# Fitting a minibinder to a helical surface of RuvA

A protein surface that mixes hydrocarbon, hydroxyl groups and charges of both signs poses a difficult chemical problem. A binder must cover the nonpolar parts while replacing the hydrogen bonds that the polar groups would otherwise make with water. The site studied here was such a surface on RuvA, the Holliday junction DNA helicase subunit from Mycoplasmopsis maculosa, and the binder was an 85-residue minibinder. All structures and changes in binding described here were computed, and none was measured.

Target sequence: MKFYYYGTVYKSKNDKIVLDVYGTGYLLNVINANNFIDKEKQKIYVYELKTGEMYGFKKYYNYLIFKSLLNVKGLQHYRAINILKQTNAFDLCKSIVEENLEKFKLWGLPTSLALKVITNLEKTAIFIIDNYINKNNELNEAQNEAQNEAQKNYNIDFNQPPFNYEE

Starting binder sequence: DESDEEFMRLSDQLDDVLRTSPPTPDTVDEALRLFRRLRRFYRRHPKTKETKRIYRRLWRAVLRYLARYDGDDDFDDDDDDDFDD

Here is the predicted structure of the unmutated complex.
Amino acid sequence: MKFYYYGTVYKSKNDKIVLDVYGTGYLLNVINANNFIDKEKQKIYVYELKTGEMYGFKKYYNYLIFKSLLNVKGLQHYRAINILKQTNAFDLCKSIVEENLEKFKLWGLPTSLALKVITNLEKTAIFIIDNYINKNNELNEAQNEAQNEAQKNYNIDFNQPPFNYEE
Amino acid sequence: DESDEEFMRLSDQLDDVLRTSPPTPDTVDEALRLFRRLRRFYRRHPKTKETKRIYRRLWRAVLRYLARYDGDDDFDDDDDDDFDD
């Protein structure tokens, strides 16, 4: 299963892009095409549905929470992407941990489905929040411990996967 | 123990609310408040075979209760009154 593609983005519609990878064009559903740089090579996290429809994400944690939402029985992909059009992965995970049903209602979920998301994804939401914090701490500790490894940009992209993803 | 008694009391209160049919905005709000408290106790205390069974039953019951409420949008408008006379 592909995790990401690296290729040239061509904007199509507000919610679609074409990703050209070595002459193969993939039509991807996206949160907002304006988040991508037209006609530039970009790393895009991809998720393929059983129907063959594909979703593309520029930010790793949007991809991760989207995939996790689709594991909730009864939550369809159009509902999951619609939530991510209205919020970001970190705020979504905070709303899960805080059991904030009002936010899910504002995002268009019936109350029953919102409670199901909150109860089913609590551990996943905590994991995502903790990995955001732990990734930053691990980079700081590695820098302090190792001799001066070049830190390219200390501005950590919290939408990149952690090296030791598990548990 | 004291936590087991609170869990059982919340469970009984939640069962009582869920017996009210059909769901109303007030009973839905009350069920949600009780379920949140029950879930908070459940997460913070050692779990037994009995409390796990009760929690899972109530979790499913609350979801079904909310689903009936969510799916009842048209019921209030037409059932009682467009009878000709």

In the starting model, the binder's helix 2 placed L32 against the target's L101 and F35 against its L115 and T119. Further along that helix, R36, R39 and R43 faced the target's glutamates E99 and E122. The binder's helix 3 laid W59, L63, L66 and D70 along the target stretch from P110 to T119, and an aspartate-rich tail followed. Each variant was made from the best design so far and compared with it.

## R39H and R43G

With R39H and R43G in helix 2, the modelled interface deteriorated. The binder's R39 had formed salt bridges with the target's E99 and E122 and rested against T119. Histidine still touched T119 and hydrogen-bonded to E122, but made neither salt bridge. Glycine gave up the salt bridge from position 43 to E122, and the binder shifted. Removing so much positive charge beside the glutamates was a plausible cause, although the two mutations could not be judged separately.

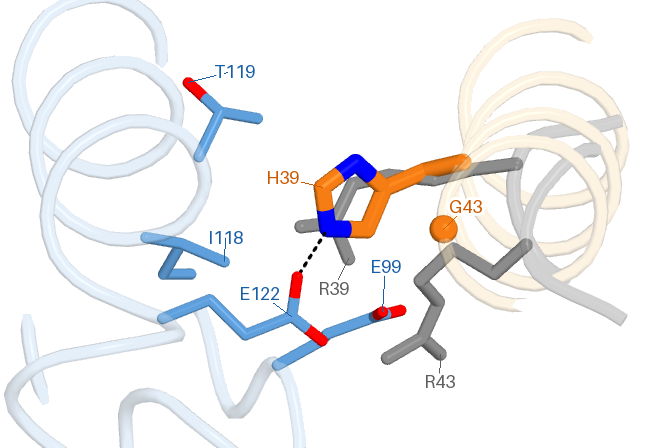
R39H and R43G near the target's E99, I118, T119 and E122, with old side chains in gray, new ones in orange and target residues in blue. The close-ups each come from a single predicted structure, whose polar contacts are dashed; the description keeps to bonds found in a majority of the models.

## R40L and R43Q

The helix 2 pair R40L and R43Q left predicted binding about the same and was not adopted. The binder's R40 had only grazed the target's E99, and leucine made no lasting contact. Glutamine at 43 replaced the salt bridge to the target's E122 with a hydrogen bond. Elsewhere, the binder's R36 lost its hydrogen bond to the target's backbone, while D70 gained packing against the target's T111. A neutral hydrogen-bond donor thus seemed tolerable at 43.

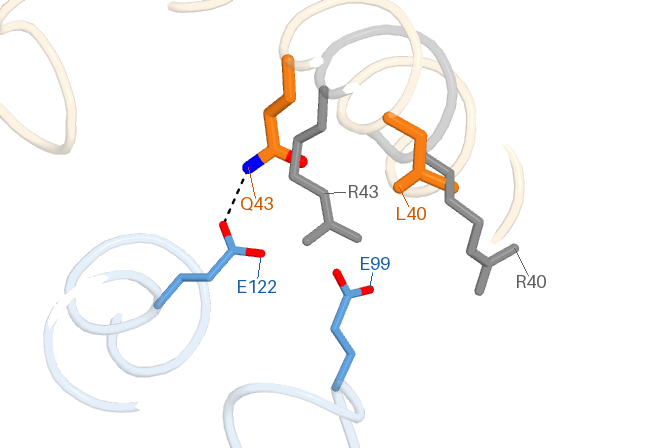
R43Q and R40L, shown with the target's E99 and E122.

## L66F

The helix 3 mutation L66F was expected to give a much weaker binder. Phenylalanine lay against the same target residues as leucine had, T111, S112 and L115, and the binder's R36 and D70 even gained contacts. The contacts therefore did not explain the result. Possibly a flat, rigid ring fitted this spot less well than a branched aliphatic chain.

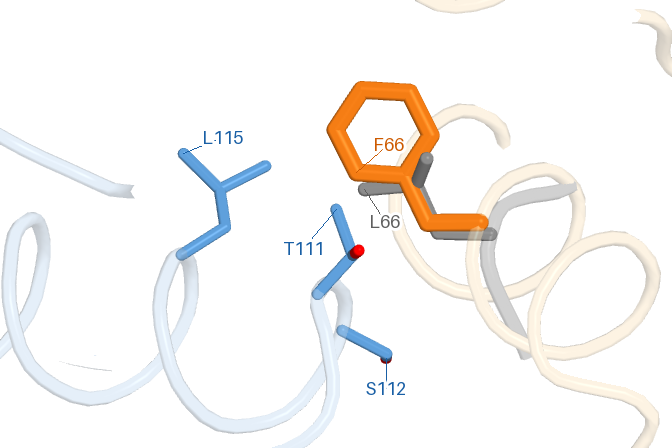
L66F beside the target's T111, S112 and L115.

## R36K and L66M

Combining R36K in helix 2 with L66M produced a variant far inferior by the score. Lysine preserved the arginine's hydrogen bond to the backbone of the target's E99. Methionine, however, touched only the target's S112, giving up T111 and L115. This suggested that a flexible, unbranched chain was a poor substitute for leucine, although the lysine may also have contributed.

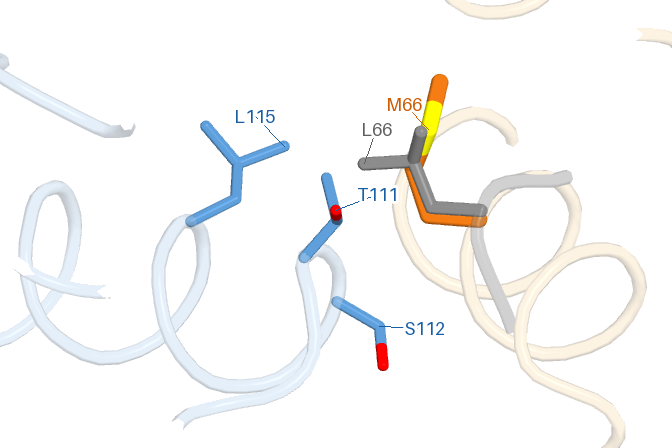
L66M with the target's T111, S112 and L115.

## R36K and L66N

When R36K was paired with L66N, the modelled interface deteriorated sharply. No reliable binding arrangement emerged, so new contacts could not be assigned. Asparagine is close to leucine in size, but its amide needs hydrogen-bond partners that the target's L115 side chain cannot supply. Although R36K was again present, the results at binder position 66 together suggested a need for both leucine's shape and its nonpolar character.

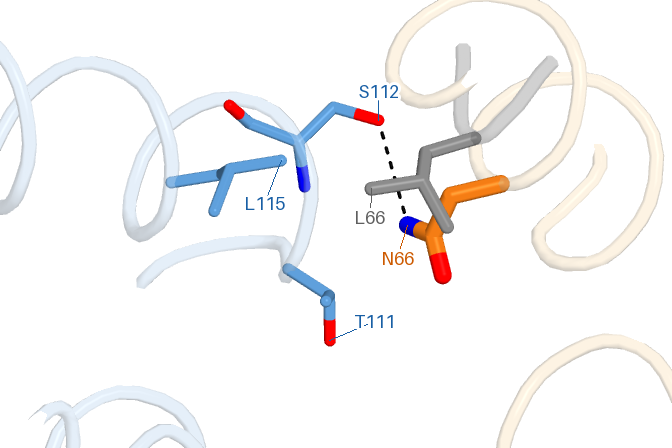
L66N, with the target's T111, S112 and L115 drawn.

## V62I

V62I, in helix 3, improved the modelled interface, and this variant became the best design so far. The binder's valine had scarcely reached the target's L115, whereas isoleucine packed against it. The binder's D70 also gained packing on the target's T111. Isoleucine keeps valine's branching and adds one carbon, which probably filled a little empty space beside the target's leucine.

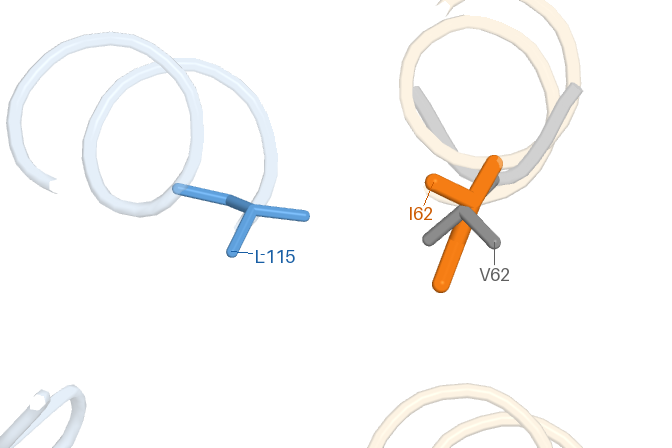
V62I next to the target's L115.

## R39E and F83L

Adding R39E in helix 2 and F83L in the tail to the V62I design made it far inferior by the score. Glutamate at 39 lost the salt bridges to the target's E99 and E122 and only brushed T119. Leucine at 83 lost a marginal contact with the target's N120. The binder shifted, and its F35 and W59 lost interactions with the target's T119, although L32 and R36 found new contacts. Placing an acid between two target acids was the likelier cause, but it was not tested alone.

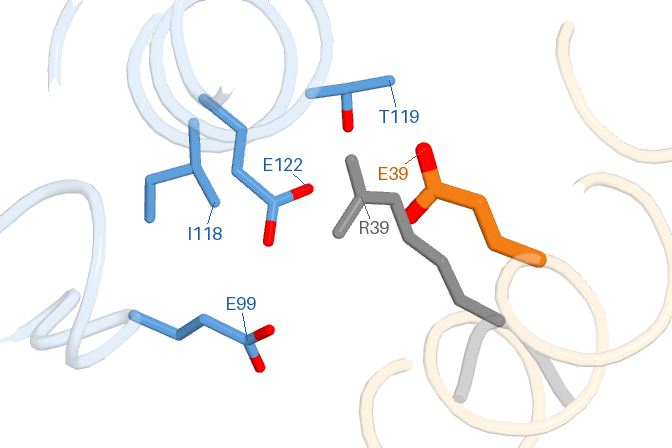
R39E among the target's E99, I118, T119 and E122.

## R43E

R43E alone was expected to weaken binding greatly. The binder's arginine had paired with the target's E122, and glutamate put a like charge there instead. The binder moved, forming some new contacts but losing the F35 packing and W59 hydrogen bond at the target's T119. Since neutral glutamine had been tolerated at 43, repulsion probably mattered more than the missing salt bridge.

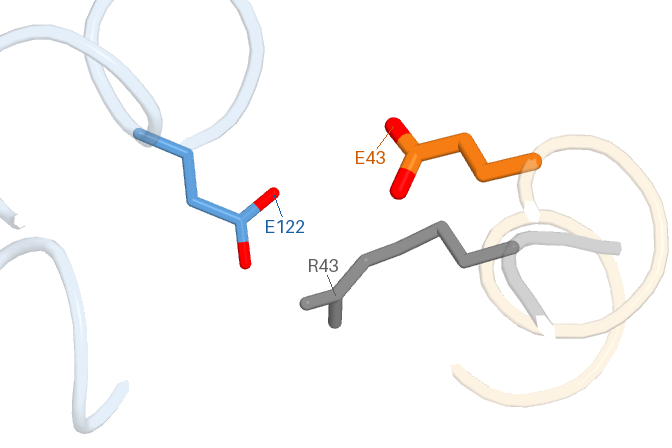
R43E and the target's E122.

## A67K and D77P

A large deterioration of the modelled interface followed A67K in helix 3 and D77P in the tail. Lysine, like the alanine before it, hardly touched the target's S112, and neither residue at binder position 77 held a target contact. The binder shifted, and its F75 gained packing on the target's L113. These contacts offered no clear explanation, though either a bulkier residue at 67 or a stiffened tail might have disturbed the fit.

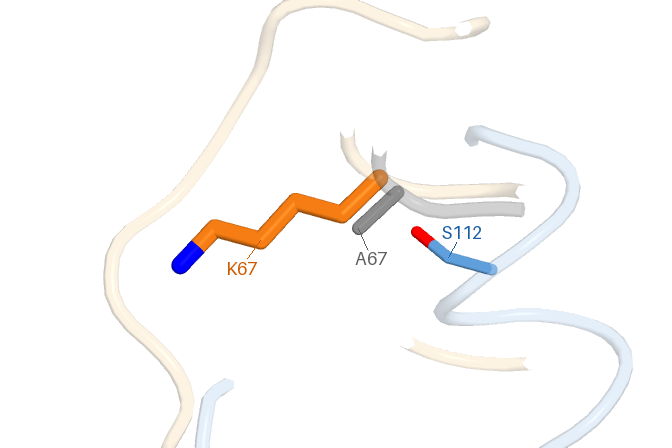
A67K near the target's S112.

## L63E

The variant carrying L63E in helix 3 was far inferior by the score. The binder's leucine had packed against the target's L115 and K116, but with glutamate no dependable complex was predicted. A nearby lysine might seem to invite an acid, yet much of a lysine side chain is hydrocarbon. Burying a carboxylate against that chain and L115 would probably cost more than the charge attraction could repay.

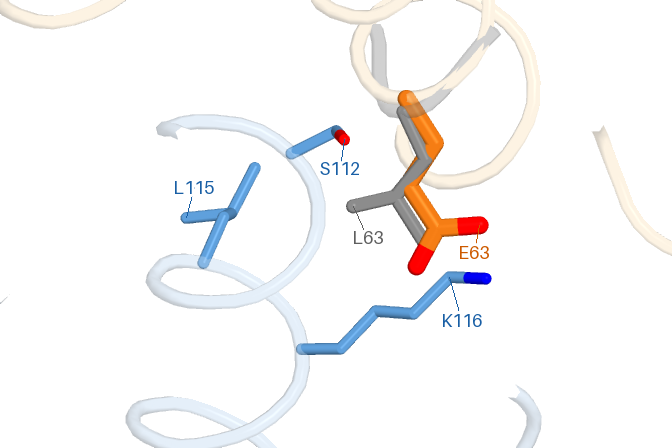
L63E with the target's S112, L115 and K116.

## W59T and F75Q

Together, W59T in helix 3 and F75Q in the tail gave what was expected to be a much weaker binder. Tryptophan had packed on the target's T119 and hydrogen-bonded to it, while phenylalanine had lain against the target's S112. Neither replacement kept a steady contact, and the binder shifted. Threonine was presumably too short to reach, but with both aromatic rings removed, neither loss could be blamed alone.

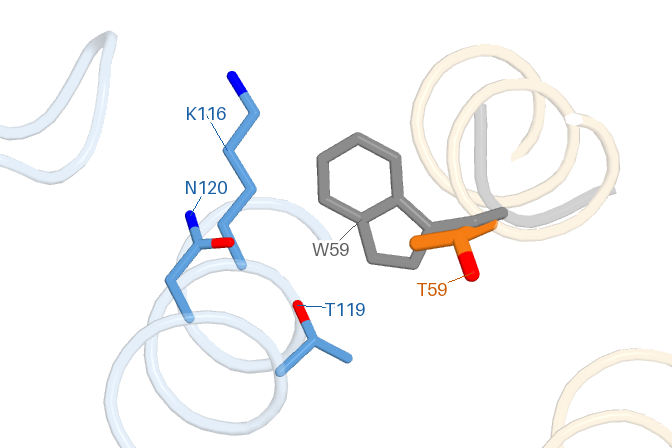
W59T, shown with the target's K116, T119 and N120.

## L63Q and D77R

The modelled interface also deteriorated greatly with L63Q and the tail mutation D77R. Glutamine kept the leucine's contact with the target's K116 but lost L115. Arginine at 77, like aspartate, found no steady partner. The binder's W59 gained packing on L115 but lost its hydrogen bond to the target's T119, from which F35 also withdrew. As with L63E, the result was consistent with a need for nonpolar packing at 63.

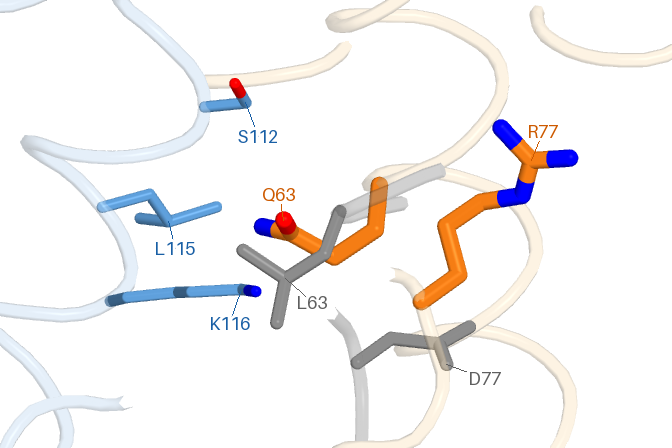
L63Q and D77R, with the target's S112, L115 and K116.

## D81I

D81I, in the tail, was inferior by the score. The binder's aspartate had just reached the target's N120, whereas isoleucine packed against T119. The added contact did not account for the decline, though a nonpolar group may have been poorly suited to this acidic, probably solvent-exposed segment.

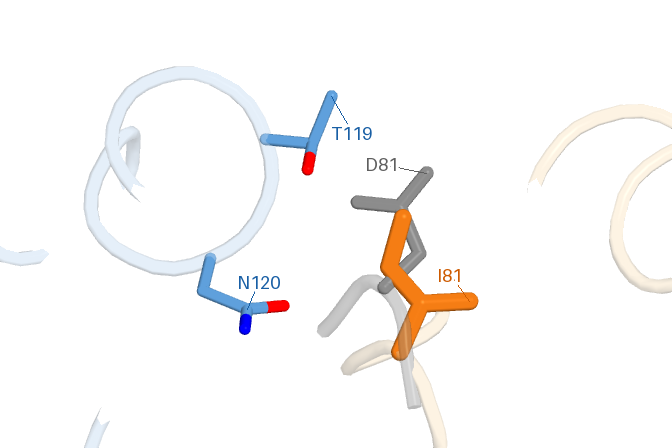
D81I beside the target's T119 and N120.

## R43K and W59Y

The combination of R43K and W59Y was expected to be a stronger binder and, with V62I retained, became the best design so far. Lysine maintained the salt bridge to the target's E122. Tyrosine kept tryptophan's packing and hydrogen bond at the target's T119 and added a hydrogen bond to N120, plausibly because its hydroxyl can both donate and accept.

The binder's tail also engaged: D78 made a backbone hydrogen bond with the target's K73, D81 packed on T119, and D82 bonded to T119 backbone to backbone. The gain could not be assigned to either mutation alone.

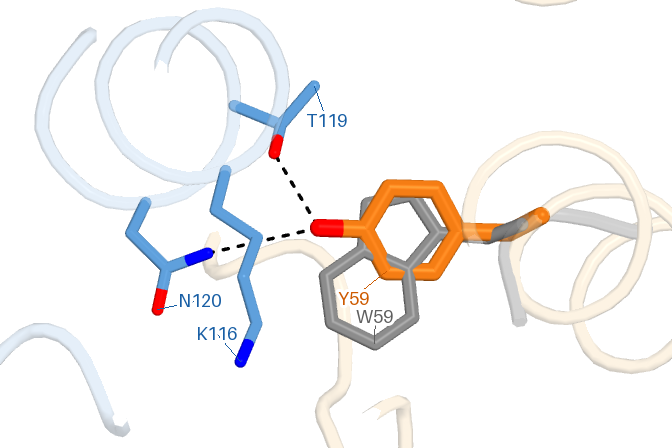
W59Y with the target's K116, T119 and N120.

## R36I and R39H

Introducing R36I and R39H into this design made the modelled interface deteriorate severely. The binder's R36 had made a salt bridge with the target's E99 and a hydrogen bond to its backbone, whereas isoleucine merely packed on E99 and L101. Histidine at 39 touched the target's E99 and T119 but lost the salt bridges to E99 and E122.

The binder's R40 and K43 formed new salt bridges to E99, while D70 lost part of its hold on the target's P110 to S112. Nonpolar contact and charges placed elsewhere apparently could not replace the two arginines.

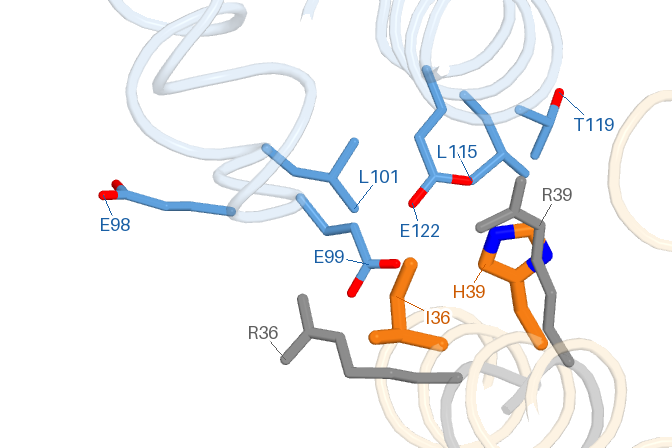
R39H and R36I among the target's E98, E99, L101, L115, T119 and E122.

## A67L

With A67L, the variant was expected to be a weaker binder. Leucine made no more than alanine's glancing contact with the target's S112. Meanwhile the binder's F75 came away from the target's S112 and K116, and R36 lost its hydrogen bond to the E99 backbone. Together with the earlier lysine variant, this suggested that bulk at 67 disturbed its surroundings without adding useful contact.

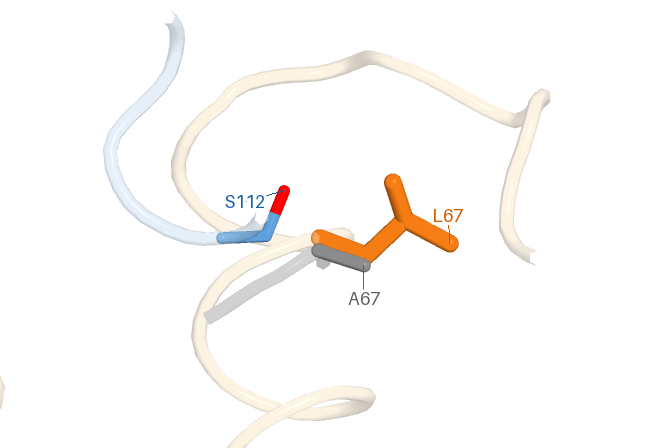
A67L near the target's S112.

## R40H

R40H left the modelled interface essentially unchanged and was not kept. Neither arginine nor histidine at this binder position held a contact with the target, in keeping with the earlier tolerance of leucine.

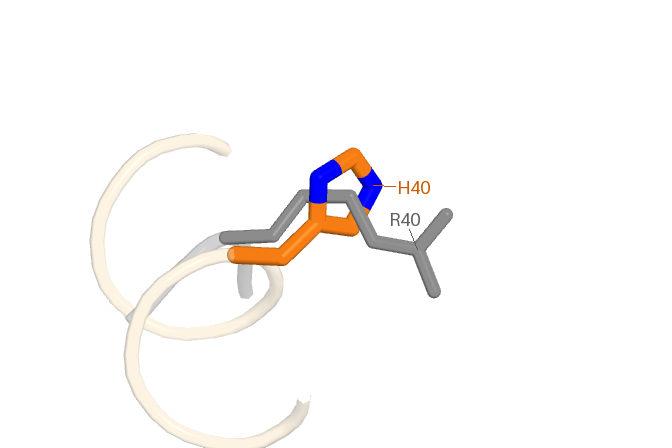
R40H, with no target residue close enough to be drawn.

## D1H

The variant with D1H at the binder's amino terminus was about level by the score and was not carried forward. Neither residue made a lasting contact with the target. A salt bridge appeared between the binder's D78 and the target's K73, without an evident benefit.

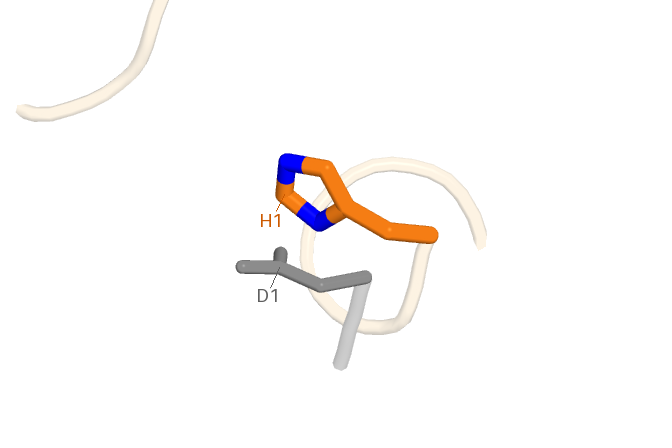
D1H, with no target residue near enough to be shown.

## The final design

The best design overall carried R43K, W59Y and V62I. It was far superior to the starting design by the score, and its interface was predicted with confidence.

Final binder sequence: DESDEEFMRLSDQLDDVLRTSPPTPDTVDEALRLFRRLRRFYKRHPKTKETKRIYRRLYRAILRYLARYDGDDDFDDDDDDDFDD

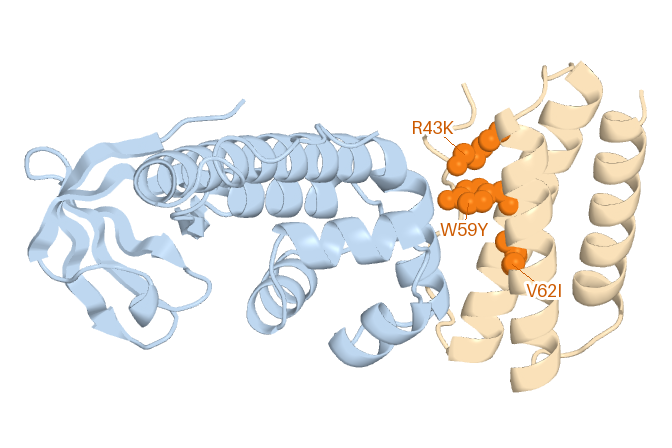
The whole final complex, with the target in pale blue, the binder in pale orange and the side chains that differ from the start as orange spheres.

## What this target wants from a binder

The predictions favored a closely fitted nonpolar patch around the target's L115, made by the binder's F35, I62, L63 and L66, with L32 covering the target's L101. Leucine was preferred at 63 and 66, and isoleucine over valine at 62. At binder position 59, they favored an aromatic side chain able to hydrogen-bond, with tyrosine reaching both T119 and N120 on the target.

Facing the target's E99 and E122, the favored binder residues were arginine at 36 and 39 and a positive or neutral hydrogen-bond donor at 43. The binder's D70 held the target's P110 to S112, while F75 and the acidic tail met S112, K73, K116, T119, N120 and K123, though most of these binder residues were never varied. Binder positions 1 and 40 tolerated the changes tried.

The predictions argued against acids facing the target's glutamates, polar residues at binder positions 63 and 66, and phenylalanine or methionine at 66. They also disfavored bulk at 67, isoleucine at 81, and removing the aromatic rings at 59 and 75 together.